# Designing a nanobody against a tRNA endonuclease-like protein

The starting design is a nanobody that rests all three of its CDR loops on a tRNA endonuclease-like protein from unclassified Caudoviricetes. Every structure and binding outcome described here is predicted by computation, not measured.

Target sequence: MMTSKPHYVEYYYPDREDKRKELSHMISSANWMKYHHPELPFCHVPNEGMIPVQYREQLLSSGMKPGCSDFLLLAPRHGFTYAAIELKRATKDISSPVSDKQIEWLKACRAEGACSVVCYGFKSFKVFVEWYLN

Starting nanobody: QVQLQESGGGLVQAGGSLRLSCAASGSIARLLLVDWDRQAPGKQRELVATIFKSGIIDYADSVKGRFTISRDNAKNTVYLQMNSLKPEDTAVYYCNALRMRSFAEGTNYWGQGTQVTVSS

Folding the sequences together gives this model.
Amino acid sequence: MMTSKPHYVEYYYPDREDKRKELSHMISSANWMKYHHPELPFCHVPNEGMIPVQYREQLLSSGMKPGCSDFLLLAPRHGFTYAAIELKRATKDISSPVSDKQIEWLKACRAEGACSVVCYGFKSFKVFVEWYLN
Amino acid sequence: QVQLQESGGGLVQAGGSLRLSCAASGSIARLLLVDWDRQAPGKQRELVATIFKSGIIDYADSVKGRFTISRDNAKNTVYLQMNSLKPEDTAVYYCNALRMRSFAEGTNYWGQGTQVTVSS
């Protein structure tokens, strides 16, 4: 199910048995991209919550952006310049909300022609990417 | 409007095989994906296998190596070949599909389900 939000589209294609943490979904998504689309420029963008405290100021000073989406898919498709992808857990009831900083990032990406999306879990990620690339 | 109808379910002994079919009333070439899901009594529905329009195929870990999803665009049918069946595979099996019209607009289609029962 797709839902338009003011600054992004939400992809909610839950695997309801999947109770895994967000990081597990990120690993599955990255591995799936590596296996099926190794030639595409795609990366995980580490955010503030995954960084040891002692290096945080150094990373912020060097351009780390709080709220930056989890993934960037830097391939133009369907008239979009790239895709900015925020990943959540499989269902909304166990997921953190989309933060104001994440919304600001997705809005800015969309203003620059990106396809801004929030995907609930690995299945939703695969649904979006398969649509985007095909 | 696409309608999906599953068939091929039944009773089979452990170690046996079944082939499920999901026949579509319209062209399956326009569908982004077709899933097979299953629901055992007292459990939530779980994903079994996906075939994407691109030809990419994904399986749940519990069925990998035993089940094979495939499609025949000329017959508008998606298949699930189930080998080495176990009592744990007993469930109602559903096919479902997604058709995309745009980034923000997709339609889901669901079959009615077919019962698979694996006896020991």

Numbering runs sequentially along each chain, not by an antibody scheme. In CDR1, L32 lies against the target's helical residues V127, E130 and W131, while D35 forms a salt bridge with target K123. In CDR2, F52 leans on target K126 and E130, S54 hydrogen-bonds to target E130, I56 meets target W32 and H36, and D58 pairs with target K126.

CDR3 reaches the target's strands. Its L98, M100 and A104 together cover target M2, V9, Y11, Y13 and W131. Binder F103 nestles among target V9, Y11, F80, C115, V117, F128 and W131, and its backbone hydrogen-bonds to target Y11. All mutations below are in the binder.

## 1. L32W and N108R

Are L32W and N108R likely to reinforce the interaction with the target?

No, they are predicted to undermine it severely. Binder L32 fits against target V127, E130 and W131, whereas N108 only grazes target M1 and Y13. The mutant has no reliable pose, so its contacts are unknown. Tryptophan may fit the leucine's site poorly, but the added arginine could also contribute.

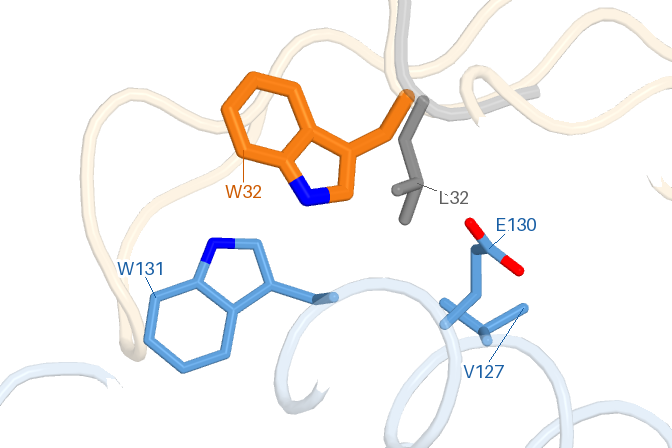
L32W beside target V127, E130 and W131, with the old side chain gray, the new one orange and target residues blue. These views use one predicted model apiece and draw its polar contacts as dashes; some don't hold up in repeat predictions, and the text doesn't count them.

## 2. G106S and N108S

Does predicted binding rise after G106S and N108S?

No, it falls steeply. In CDR3, position 106 trades a faint touch on target M2 for a hydrogen bond to target Y13, while S108 makes no lasting contact. Elsewhere, binder L98 loses target M2, and F103 stops packing against target Y11. Glycine allows backbone shapes that serine disfavors, so the loop may shift at a cost greater than the new bond repays.

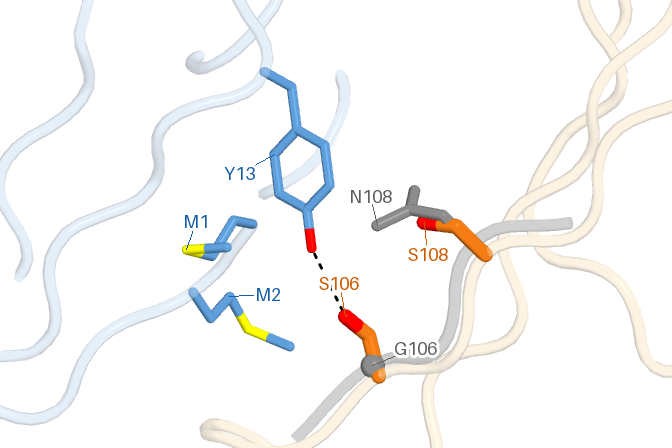
G106S and N108S with target M1, M2 and Y13.

## 3. S102T

With S102T, is binding tightened or loosened?

Loosened, according to the prediction. Serine and threonine both merely brush target W131, but the neighboring binder residue F103 loses its packing against target Y11, V117 and F128. Position 102 may matter through the shape it gives CDR3, which the small serine seems to suit.

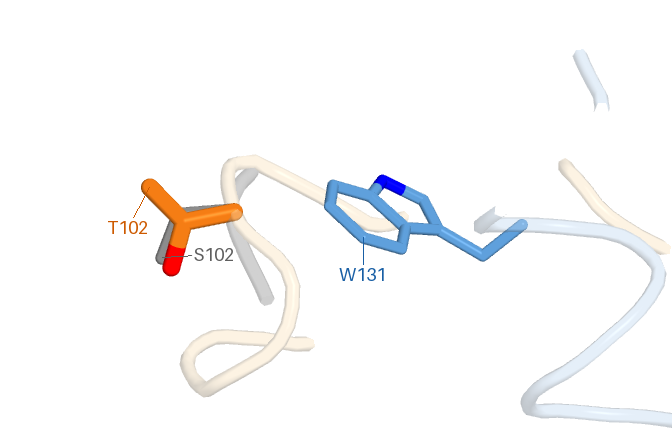
S102T next to target W131.

## 4. L32R and A104V

Is the mutant with L32R and A104V predicted to bind more strongly?

No, it appears far weaker in the model. Beforehand, binder L32 touches target V127, E130 and W131, and A104 touches target V9. Afterward, the nanobody cannot be placed with confidence. Arginine might look like a partner for target E130, but it also brings charge to a partly nonpolar patch. Its effect cannot be separated from the valine's.

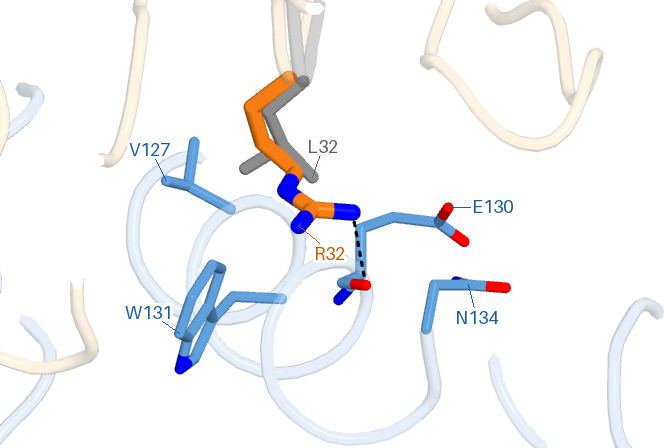
L32R with target V127, E130, W131 and N134.

## 5. L32Y

Is the interaction likely to be reinforced by L32Y alone?

No, it is predicted to be badly undermined. Leucine's contacts with target V127, E130 and W131 give way to an uncertain placement of the whole binder. Here the loss belongs to a single mutation, which suggests that this helical surface favors leucine's particular size and branched, nonpolar shape.

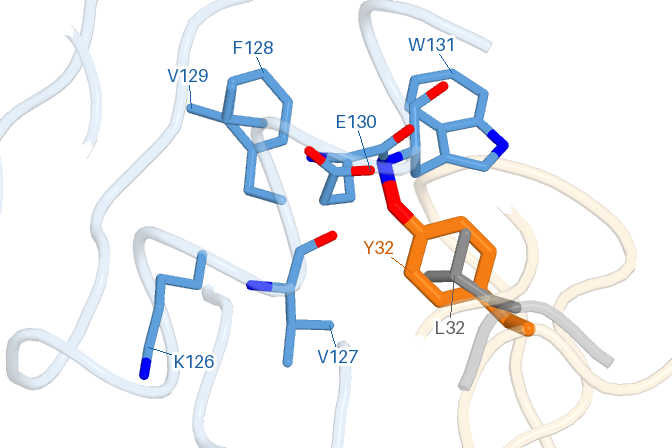
L32Y against the target stretch from K126 to W131.

## 6. L32F and F103W

Does computed binding rise after L32F and F103W?

No, it drops sharply. Both mutations enlarge well-packed residues, L32 on the target helix and F103 in the pocket that includes target V9, F80 and W131. No dependable pose emerges. Staying hydrophobic is apparently not enough, although the share of each mutation is unknown.

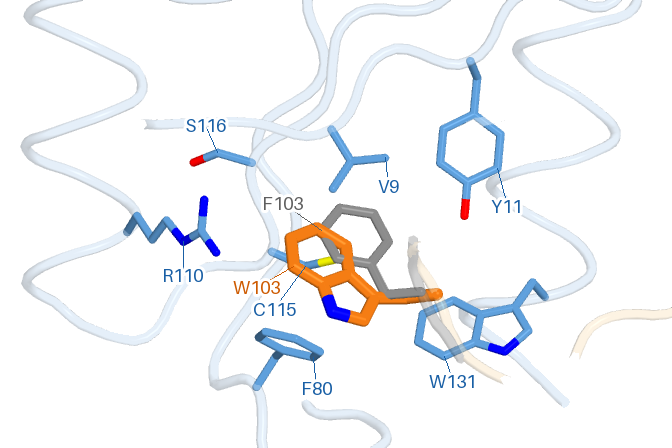
F103W among target residues including V9, Y11, F80, C115 and W131.

## 7. I56V and M100K

Do I56V and M100K tighten or loosen the hold on the target?

They loosen it, by the look of the model. Binder V56 retains target W32 and H36 and adds E130. Binder K100 still lies along target M2 and W131, but hydrogen-bonds to target Y11 where methionine packed against it. Meanwhile, binder L33 gains target V127 and L98 loses target M2.

These contacts do not clearly explain the decline. One possibility is that lysine pays a price for shedding water among nonpolar neighbors. The starting design remains the best design so far.

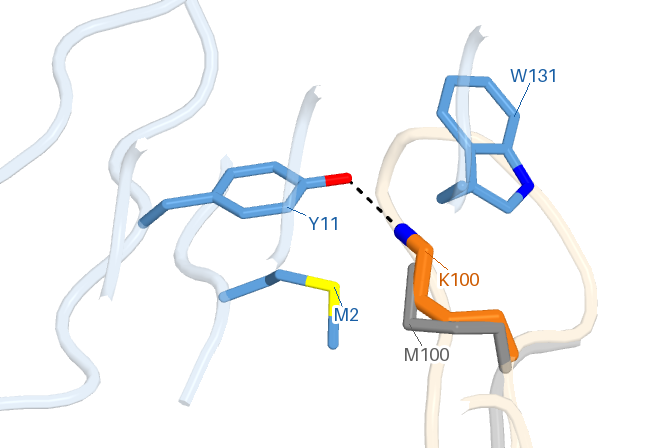
M100K with target M2, Y11 and W131.

## 8. A97Y

Is the A97Y mutant expected to bind the target more strongly?

Yes, its predicted binding is stronger. Neither alanine nor tyrosine at this position near the base of CDR3 keeps a steady contact with the target, so the contacts offer no explanation. An indirect effect on the loop is possible. A97Y is carried forward.

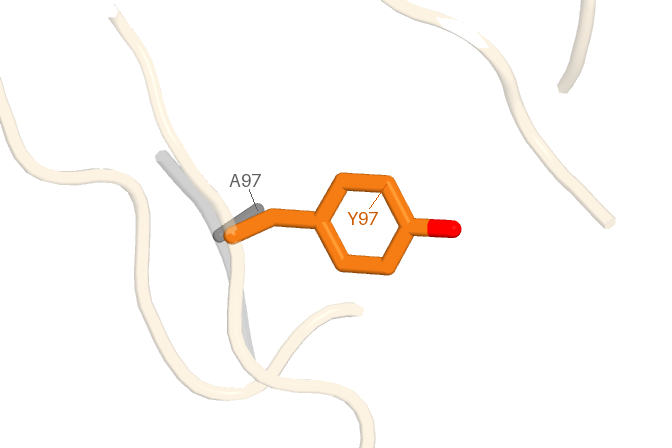
A97Y, with no target residue near enough to be drawn.

## 9. L33M and F103A

Are L33M and F103A likely to reinforce the interaction?

Yes, the prediction has it reinforced. In CDR1, L33 only skims target K123 and V127, whereas M33 packs against both and reaches target Y13. Binder A103 gives up most of phenylalanine's pocket but retains target W131 and the backbone hydrogen bond to target Y11. Binder N108 also gains a hydrogen bond to target Y13.

Methionine's longer, flexible chain may supply useful packing, or alanine may let CDR3 settle differently. Neither is tested alone, and both join A97Y in the best design so far.

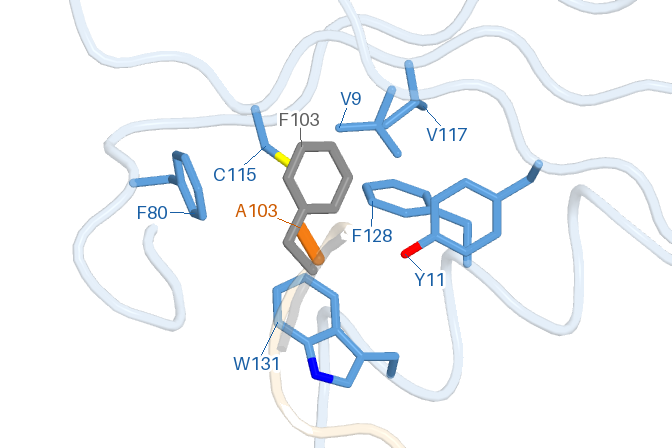
F103A with target V9, Y11, F80, C115, V117, F128 and W131.

## 10. L32M and L98I

After L32M and L98I, does modelled binding rise?

No, it falls a long way. In the best design so far, L32 rests on target E130 and W131, and L98 on target M2 and Y13. The mutant yields no trustworthy pose. Both mutations roughly preserve size and hydrophobicity while changing branching, so exact shape probably matters at one or both sites.

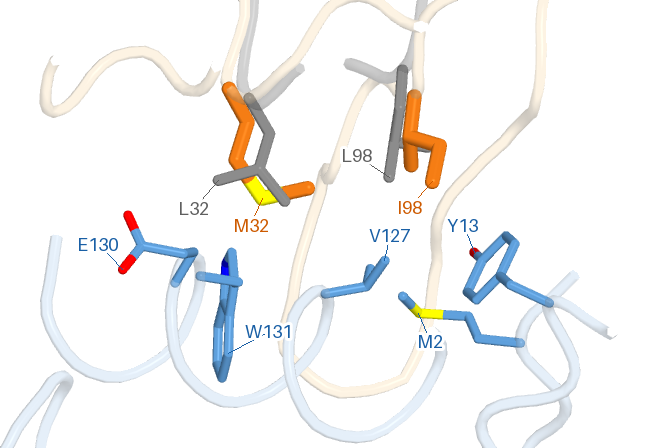
L32M and L98I with target M2, Y13, V127, E130 and W131.

## 11. M33W and A104L

With M33W and A104L, is binding tightened or loosened?

Greatly loosened, the prediction suggests. Binder M33 sits among target Y13, K123 and V127, and A104 lies against target V9. Both replacements are much bulkier and could crowd these sites, but the mutant's position is too uncertain to confirm a clash.

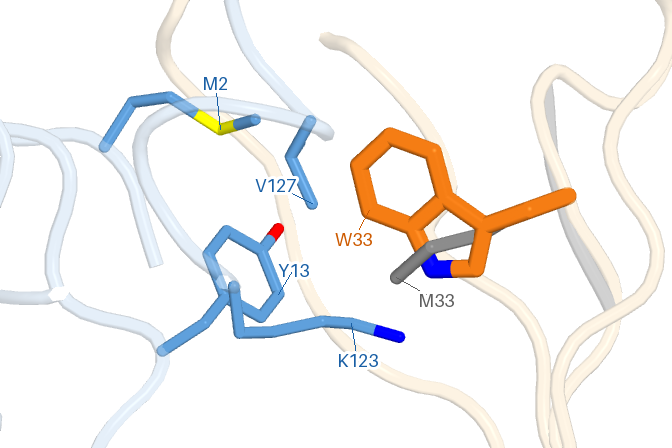
M33W laid onto the earlier design's pose, with target M2, Y13, K123 and V127.

## 12. M33G and A103Y

Is the mutant carrying M33G and A103Y predicted to bind more strongly?

No, it is predicted to bind far more weakly, and it finds no convincing placement. Glycine removes the side chain that reaches target Y13, K123 and V127. Tyrosine puts a ring with a polar hydroxyl where alanine meets target W131. Lost packing, a poor fit for tyrosine, or both could be responsible.

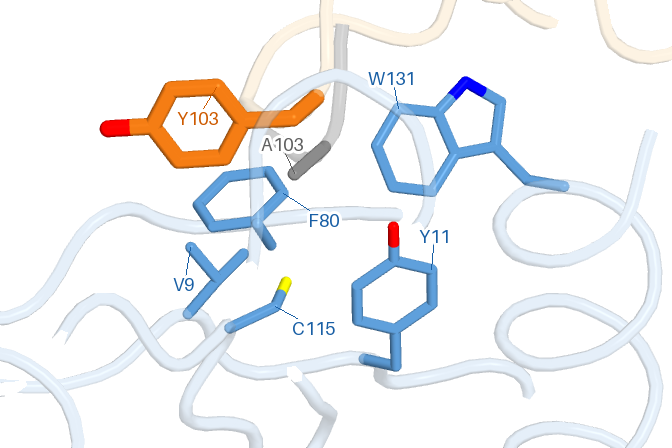
A103Y laid onto the earlier design's pose, with target V9, Y11, F80, C115 and W131.

## 13. F52W and Y97A

Is the interaction likely to be reinforced by F52W and Y97A?

Yes, it is reinforced in the model. Binder W52 keeps phenylalanine's contacts with target K126 and E130 and extends to target W32 and V127. Binder D58 now also touches target W32, and A103 reaches target F80, although L98 loses target M2.

Position 97 returns to alanine, still without lasting target contact. Tryptophan's broader ring is a plausible source of the gain, but the paired mutations leave that unproven. Both are carried forward.

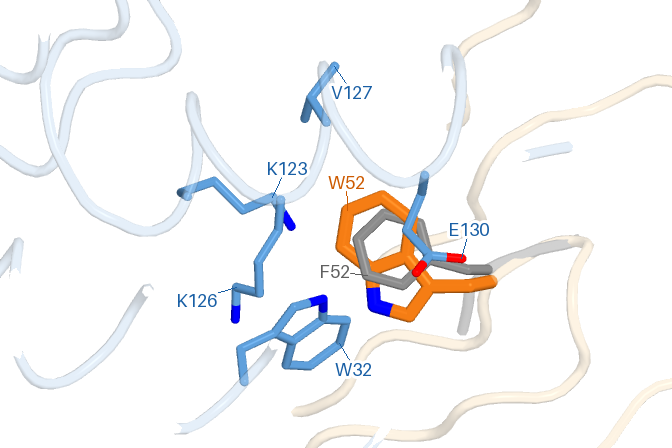
F52W with target W32, K123, K126, V127 and E130.

## 14. A29S and R99E

Does expected binding rise after A29S and R99E?

No, it stays about flat. Position 29 in CDR1 and position 99 in CDR3 make no sustained target contact before or after, which may be why even a charge reversal is tolerated. Neither mutation is kept.

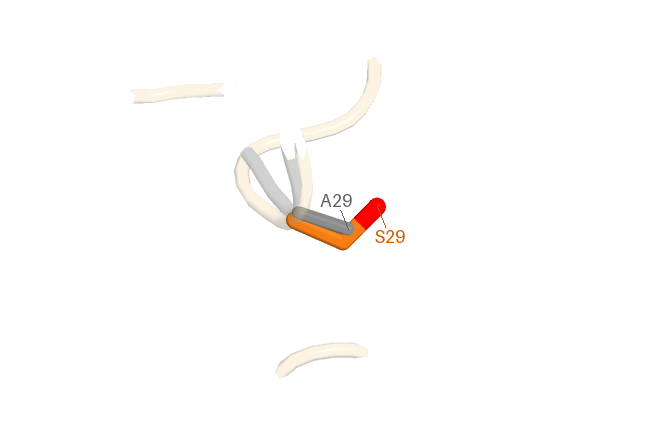
A29S, with no target residue close enough to show.

## 15. L32T and D58Y

Do L32T and D58Y leave binding tighter or looser?

Much looser, going by the prediction, which gives no reliable pose. Threonine offers less nonpolar surface than leucine to target V127, E130 and W131. Tyrosine replaces an aspartate that touches target W32, and it cannot keep the salt bridge to target K126. Either change could account for the decline.

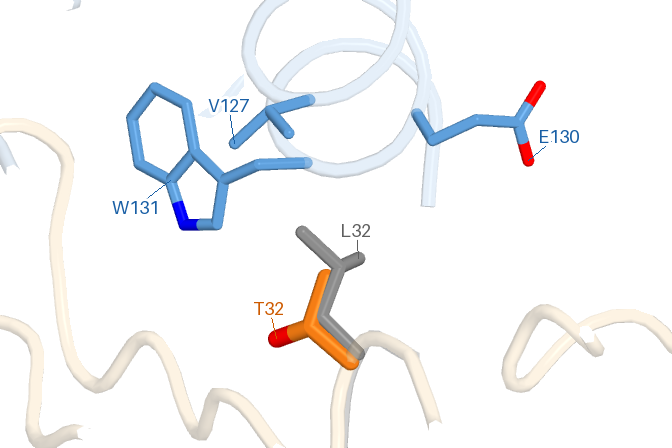
L32T laid onto the earlier design's pose, with target V127, E130 and W131.

## 16. L98I and S102N

Is the mutant with L98I and S102N predicted to bind more strongly?

No, its computed binding is far weaker. Locally little changes, as binder I98 still meets target Y13 and N102 still grazes target W131. However, binder M33 loses its packing against target Y13, K123 and V127. One or both CDR3 mutations seem to disturb how CDR1 meets the target, and neither is kept.

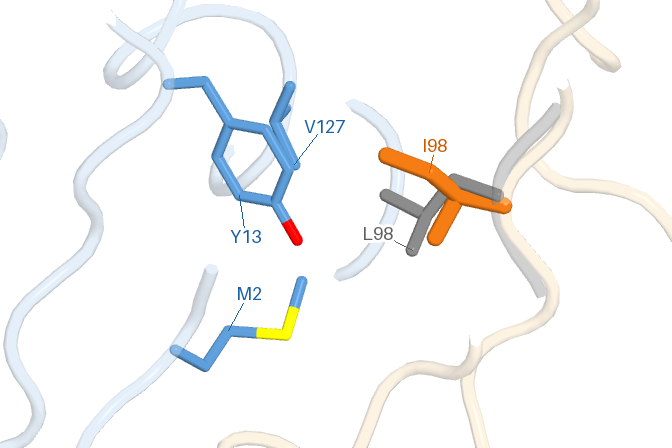
L98I with target M2, Y13 and V127.

## What this target wants from a binder

The best design overall is mutant 13, which differs from the start by L33M, F52W and F103A. It is predicted to bind far better than the starting design, with a confidently modelled interface.

Final nanobody: QVQLQESGGGLVQAGGSLRLSCAASGSIARLLMVDWDRQAPGKQRELVATIWKSGIIDYADSVKGRFTISRDNAKNTVYLQMNSLKPEDTAVYYCNALRMRSAAEGTNYWGQGTQVTVSS

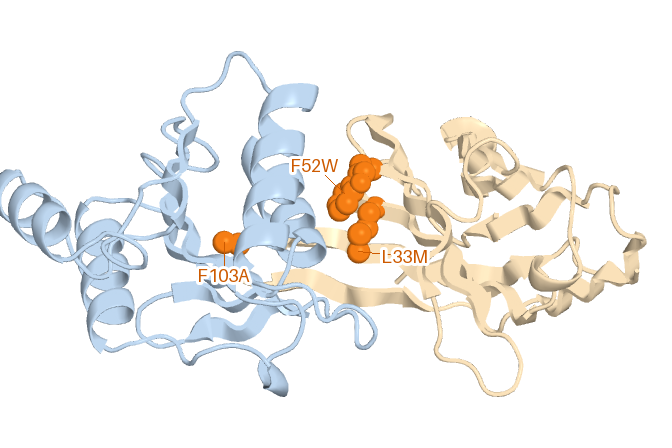
The whole final complex, with the target pale blue, the binder pale orange and side chains that differ from the start as orange spheres.

The predictions favor closely fitted, largely nonpolar side chains against the target's helical face from K123 to W131. These are leucine at binder position 32, flexible methionine at 33 and a broad tryptophan at 52, with I56 covering target W32 and H36. Polar contacts complete this face: binder D35 and T50 engage target K123, D58 pairs with target K126, and S54 hydrogen-bonds to target E130.

In CDR3, the favored design keeps L98 and the hydrogen-bonding N108 against target Y13, and uncharged M100 against target M2, Y11 and W131. Small residues serve at 102, 103, 104 and 106, and alanine at 103 suffices to keep the backbone hydrogen bond to target Y11.

The predictions argue most consistently against replacing binder L32, since every mutant that does so fares far worse, though only L32Y isolates the position. They also disfavor enlarging S102. On the weaker evidence of paired mutations, they discourage glycine or tryptophan at 33, loss of the acid at 58, isoleucine at 98, lysine at 100, tryptophan or tyrosine at 103, and added bulk at 104.